Engineer: The site on this DUF427 domain-containing protein from Methanosarcinaceae mixes aromatic rings, charged side chains and exposed backbone. How does a binder cover the greasy parts while satisfying polar groups that would otherwise face water?

The target is: MCNVRLSWKIKWNNALLGKTKDFVFLDRIKYFLRDDLNMEYLKENDHHTTDDRGQIKYYDIVVDGKVYKNGAWSYMDYQTYSKDYSNYIAFDEDVYMST

The starting 84-residue minibinder is: LKEHIKMVKLMIDLMDKYINDGGDSNIEDDVINLMLDYGPFDDASLYDAYERAKTKKGTKKLFKEAKIDSKKFLKELEELLANQ

In silico complex, binder last:
């Protein structure tokens, strides 16, 4: 039986931030594999929060001089069975996602 | 093949725990991600069904239905291993 993965496009301010089939769910939010993202648009900032799963680091999304502060985030060190969520990045509401 | 069988067994066991024990959110995440990686489910259909489930009650229903297909799939994988 073949499992066909959907490819997701992530866009903000007319830039393609990534295109990937590799995502995971955490609390019904999609987190996308960082290796498939155009990390040149993401600038890690010094804002961190903490929840039950640990520390969350944030990124500003920077495209053509425009900045979306805290537009993306990732857990710094959260791992379950075979998933290391620190390799995945989630995006805020105004970031466009489509298949 | 042996690793795939192990992960499908784990998936089914976690489905049962979620169904019987009040719907732990961490178990829910693990089940969904195992379903995407190892299950016999079409991604578009699974994504759509999970979005529509919305609640713990709806998610339990989804997992009850998915468990049937998962057990059938496990038997198919075990038959493949036995024929190697």
């Amino acid at each position: 039986m073949c499992n066909v993965r959907l490819s997701w496009k992530i866009k903000w301010n007319n830039a393609l931030l990534g295109k990937t089939k590799d995502f995971v769910f955490l609390d019904r939010i999609k987190y996308f594999l960082r290796d498939d993202l155009n990390m040149e648009y993401l600038k890690e900032n010094d804002h961190h929060t903490t929840d039950d799963r640990g520390q969350i680091k944030y990124y500003d999304i920077v495209v053509d001089g425009k900045v979306y502060k805290n537009g993306a985030w990732s857990y710094m060190d959260y791992q379950t069975y075979s998933k290391d969520y620190s390799n995945y990045i989630a995006f805020d509401e105004d970031v466009y996602m489509s298949t | 093949l042996k690793e795939h069988i192990k992960m499908v067994k784990l998936m089914i066991d976690l489905m049962d725990k979620y169904i019987n024990d009040g719907g732990d959110s961490n178990i829910e995440d693990d089940v969904i991600n195992l379903m995407l990686d190892y299950g016999p489910f079409d991604d578009a259909s699974l994504y759509d069904a999970y979005e529509r489930a919305k609640t713990k009650k709806g998610t339990k229903k989804l997992f009850k239905e998915a468990k049937i297909d998962s057990k059938k799939f496990l038997k198919e994988l075990e038959e493949l291993l036995a024929n190697q």

Analyst: All structures and binding effects here are computed predictions, not measurements. Initially, binder helix 2 lies against target V24 through R28 and reaches target T80, Y81 and Y85. Helix 3 meets target V4 through L6, W8 and F25. Each replacement is made in the template, meaning the best binder so far.

Engineer: What does N33->E do in helix 2?

Analyst: The variant ranks worse. Binder N33 rests against target V24 and hydrogen-bonds to the target's F25 backbone and Y85, whereas the glutamate variant cannot be placed reliably. Asparagine both donates and accepts hydrogen bonds, so a longer, charged group that only accepts them probably fits poorly.

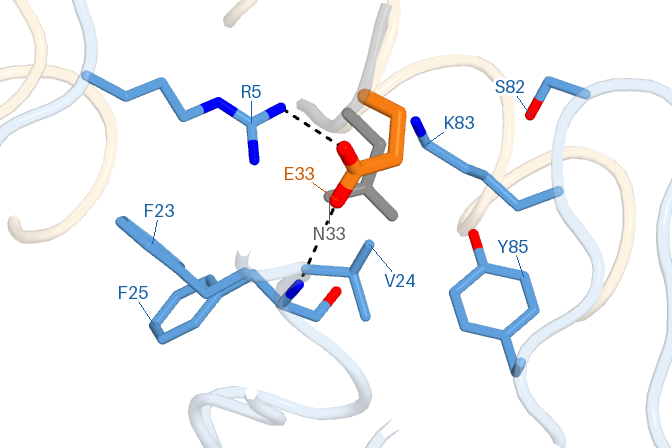
N33->E is shown with the old side chain gray, the new one orange and target residues, including V24, F25 and Y85, blue. Throughout, dashed lines are the polar contacts of just the one model drawn; the text goes by what most predictions agree on, which may be fewer bonds.

Engineer: And T55->S, in a loop?

Analyst: It ranks about the same, so threonine stays. Either residue only grazes target R28, suggesting that threonine's extra methyl group contributes little.

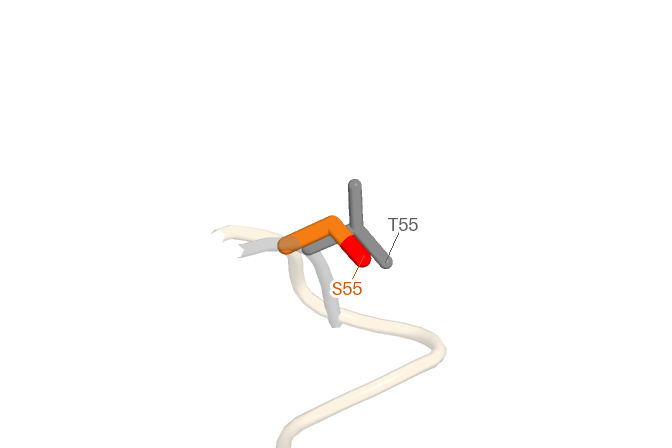
T55->S is shown with no target residue close enough to draw.

Engineer: What about P40->G, in the loop after helix 2?

Analyst: The prediction is essentially level, and proline stays. Its contact with target M1 gives way to a hydrogen bond from the glycine backbone to target N3. Binder N33 and L36 also gain packing against target F25 and F23, respectively. Glycine's flexibility may offset those additions.

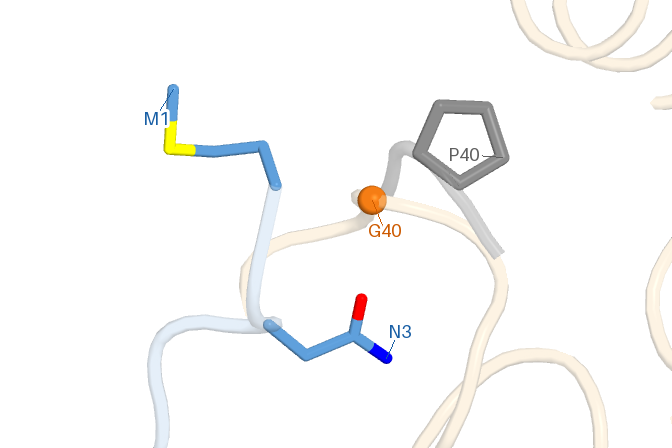
P40->G is shown beside target M1 and N3.

Engineer: How does D29->T fare in helix 2?

Analyst: It is a poorer predicted binder. Binder D29 touches target L26, hydrogen-bonds to the backbone of target D27 and forms a salt bridge with target R53. Threonine removes a negative charge near target D27, but leaves the binding arrangement uncertain. Aspartate's favorable contacts seem to outweigh that repulsion.

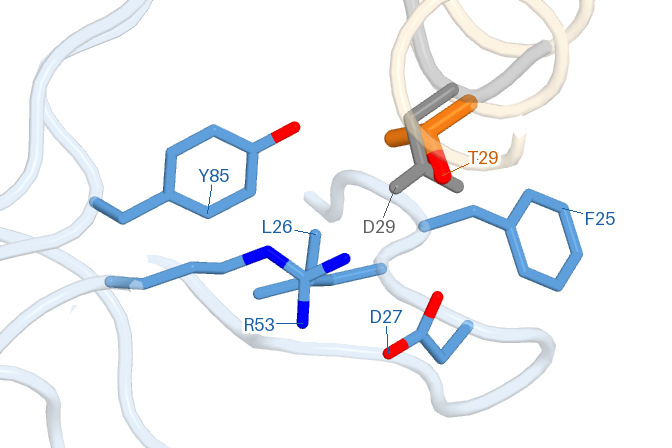
D29->T appears with target L26, D27 and R53.

Engineer: What happens with Y47->W in helix 3?

Analyst: The modelled interaction gets weaker. Binder Y47 nestles against target W8, F25 and K30, also hydrogen-bonding to that lysine. Tryptophan yields no dependable complex, perhaps because it is bulkier and lacks the hydroxyl.

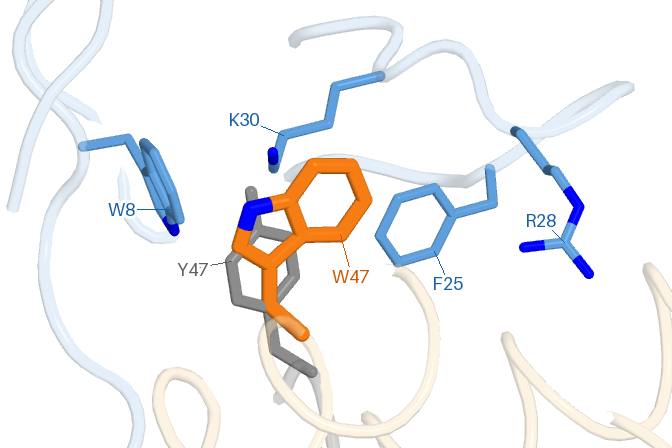
Y47->W is drawn among target W8, F25, R28 and K30.

Engineer: Back in helix 2, what about N33->F?

Analyst: It comes out behind in the prediction, and its placement is unclear. A phenyl ring cannot reproduce asparagine's hydrogen bonds to target F25 and Y85. Together with the glutamate result, this suggests a preference for a compact, neutral, polar side chain.

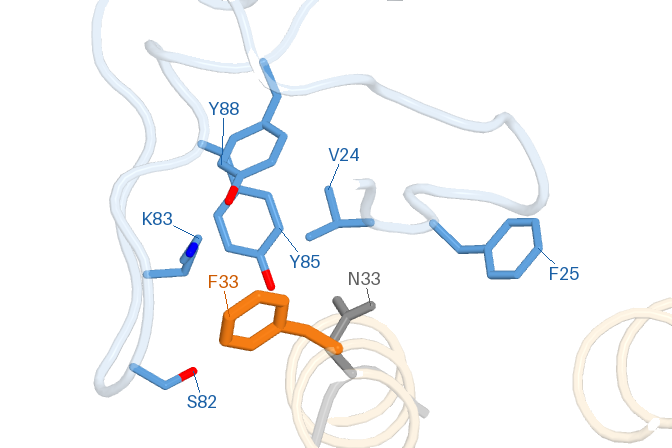
N33->F is shown near target V24, F25 and Y85.

Engineer: And E28->D in the same helix?

Analyst: That ranks worse. Binder E28 forms a salt bridge with target R28, while the aspartate variant has no trustworthy docking geometry. The charge is unchanged, so the reach lost with one methylene group is the likely cause.

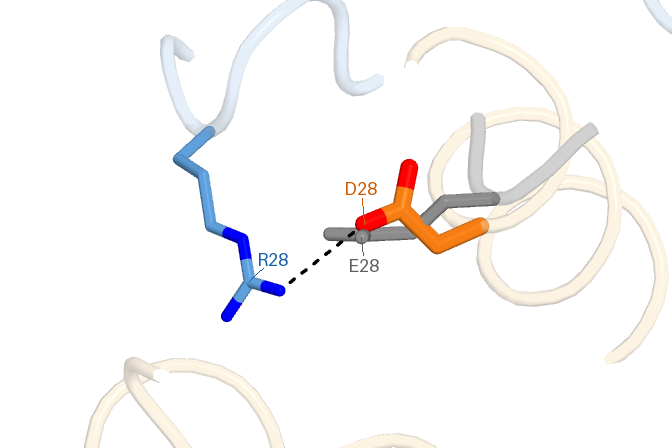
E28->D appears beside target R28.

Engineer: What does the loop replacement F41->L do?

Analyst: The ranking hardly moves, and phenylalanine stays. Both residues only brush target N3. Binder L36 gains contact with target F23, while binder L10 loses target Y81 and binder N26 loses its hydrogen bond to target R53. The ring appears dispensable here.

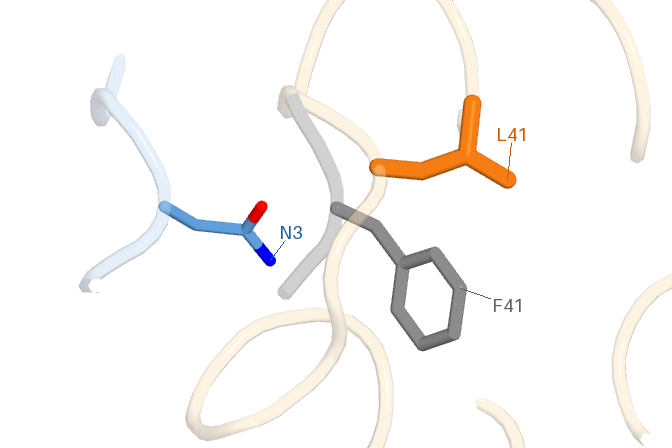
F41->L is drawn with target N3.

Engineer: How about Y50->E in helix 3?

Analyst: The modelled interaction gets far weaker. Binder Y50 lies against target F25 and R28, and its backbone hydrogen-bonds to that arginine. With glutamate, no convincing arrangement emerges. An opposite charge apparently cannot substitute for a broad ring covering both arginine and phenylalanine.

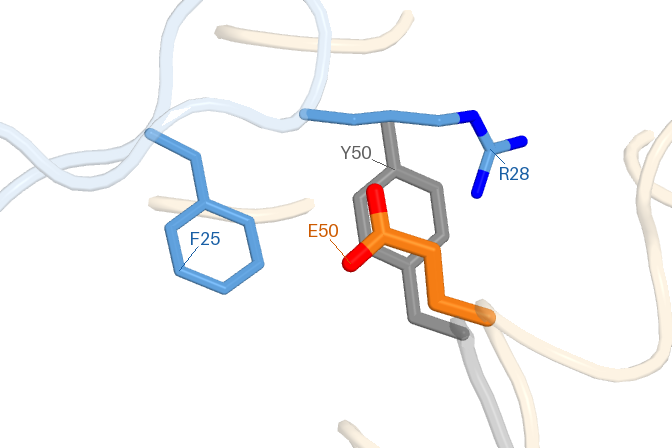
Y50->E is shown with target F25 and R28.

Engineer: And D30->L in helix 2?

Analyst: It comes out about even and is not kept. Aspartate hydrogen-bonds to target T80 and touches target Y81, while leucine merely skims that threonine. Binder N26 also loses its bond to target R53, but new contacts with target M1, V4 and F23 may compensate.

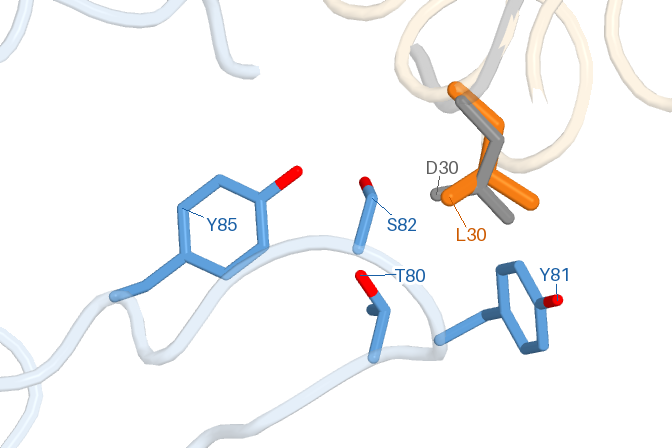
D30->L appears near target T80, Y81, S82 and Y85.

Engineer: What comes of D43->E in helix 3?

Analyst: It ranks better and becomes the template. Aspartate touches target V4 and R5, forming a salt bridge with the latter. Glutamate keeps that bridge, packs against target R5, L6 and F23, and hydrogen-bonds to the target's W8 and L6 backbone. Its own backbone bonds to that of target V4. Binder L36 also gains packing against target R5 and F23, and the backbone of binder D37 bonds to target N3. The extra length plausibly lets the same charge reach more partners.

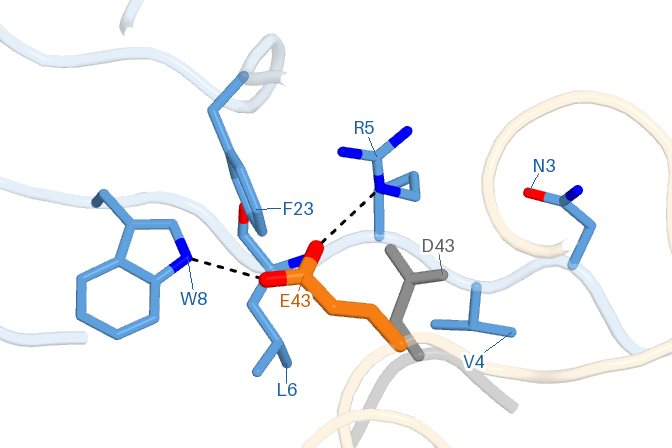
D43->E is drawn among target V4, R5, L6, W8 and F23.

Engineer: What does E43->A do there?

Analyst: It is a far poorer predicted binder, so glutamate stays. Alanine retains only packing against target R5, and binder D37 loses its backbone bond to target N3. Losing the salt bridge and hydrogen bonds likely explains the drop, supporting a long acidic side chain here.

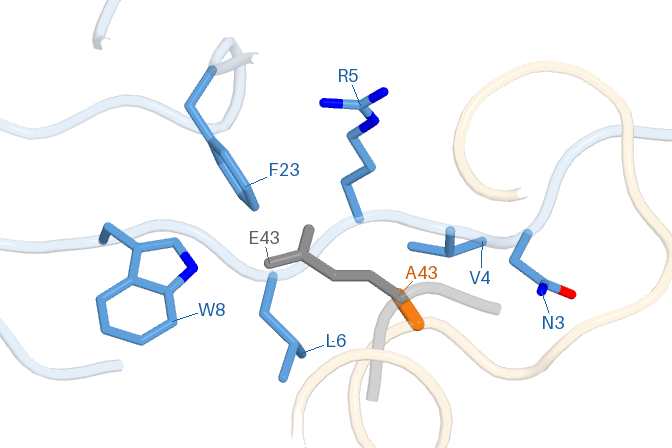
E43->A is shown with target R5, L6, W8 and F23.

Engineer: And G58->K in helix 4?

Analyst: This variant comes out ahead in the prediction and is the new template. Neither residue holds a steady contact with the target. Elsewhere, the backbone of binder A53 gains a hydrogen bond to target R28, and binder L36 loses contact with target R5. Lysine may stabilize the helix better than glycine, but the contacts do not establish the cause.

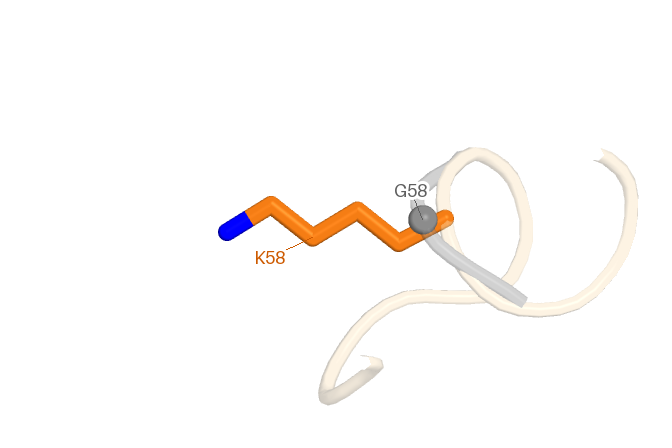
G58->K appears with no target residue near enough to draw.

Engineer: How does D48->I fare in helix 3?

Analyst: It ranks much the same and is not carried forward. Neither side chain consistently meets the target. Binder N26 loses its hydrogen bond to target R53 without evident cost.

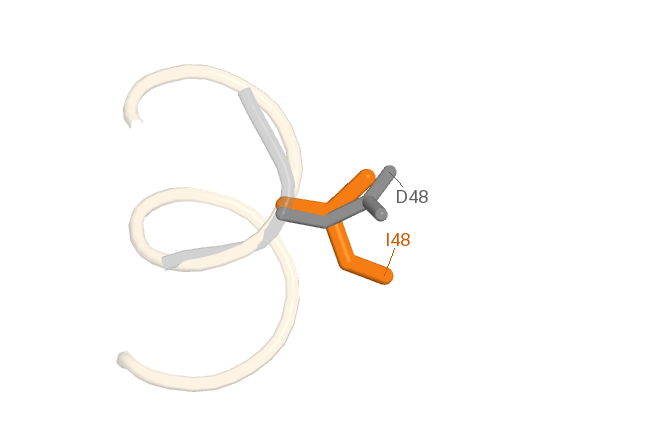
D48->I is shown with no target residue in drawing range.

Engineer: What about L36->F in helix 2?

Analyst: The modelled interaction gets stronger, and the replacement joins the template. Both residues sit against target F23 and F25, while binder Y47 now also reaches target L6 and F23. Position 36 loses its backbone bond to target N3, binder D37 its salt bridge to target R5, and binder E43 its hydrogen bonds to target V4 and W8. Fuller packing of the aromatic patch probably outweighs those polar losses.

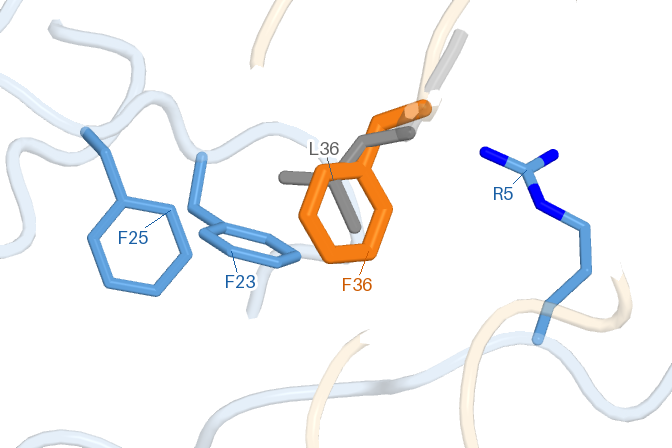
L36->F is drawn beside target R5, F23 and F25.

Engineer: What does D48->I do on this template?

Analyst: The prediction is again about level, so aspartate stays. Neither residue has a lasting target contact, which fits a position outside the interface.

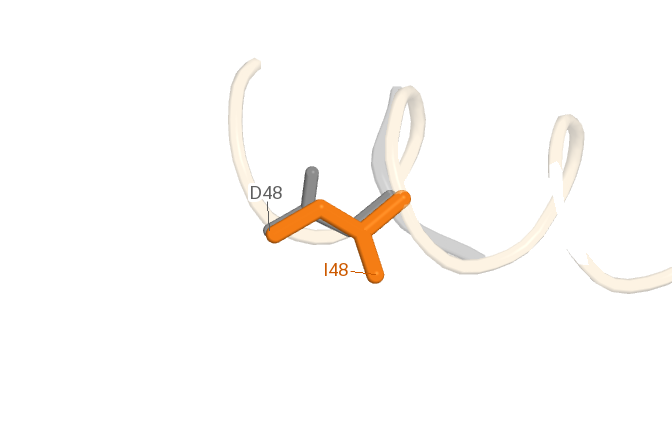
D48->I appears without any target residue close enough to draw.

Engineer: And L34->K in helix 2?

Analyst: It ranks far worse and is dropped. Leucine rests against target S82, which lysine scarcely reaches. Binder L10 and D30 both lose contact with target Y81, and that aspartate loses its hydrogen bond to target T80. Leucine may support this part of the binder in a way that a flexible, charged side chain cannot.

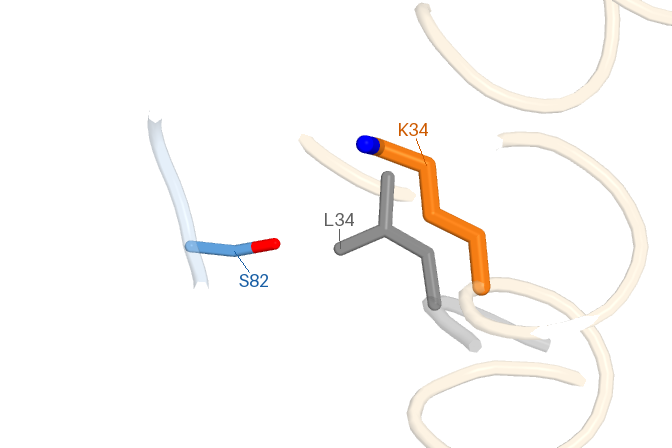
L34->K is shown next to target S82.

Engineer: Which design is best overall?

Analyst: The one carrying D43->E, G58->K and L36->F ranks far better than the start and has a confidently predicted interface. Its sequence is: LKEHIKMVKLMIDLMDKYINDGGDSNIEDDVINLMFDYGPFDEASLYDAYERAKTKKKTKKLFKEAKIDSKKFLKELEELLANQ

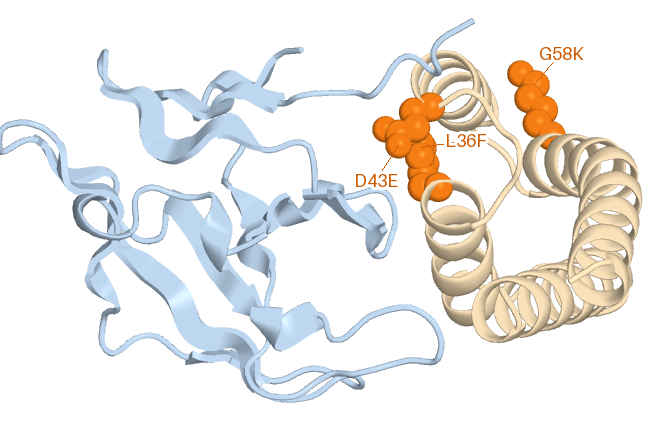
The final complex shows the target in pale blue and the binder in pale orange, with side chains changed from the start as orange spheres.

Engineer: What does this target want from a binder?

Analyst: The predictions favor aromatic coverage of the patch around target F23 and F25, supplied by binder F36, Y47 and Y50, with binder I32 alongside. Around it, they favor acids of suitable length: binder E43 for target R5, binder E28 for target R28, and binder D29 for the backbone of target D27. The small amide of binder N33 suits the target's F25 backbone and Y85, and hydrophobic binder L34 suits the spot beside target S82. Away from the interface, lysine is preferred to glycine at binder position 58, possibly for helix stability.

The predictions disfavor shorter side chains at binder positions 28 and 43, threonine at 29, glutamate or phenylalanine at 33, and tryptophan at 47. The largest predicted penalties come from cutting binder E43 back to alanine, or from putting charged residues in place of binder Y50 or L34.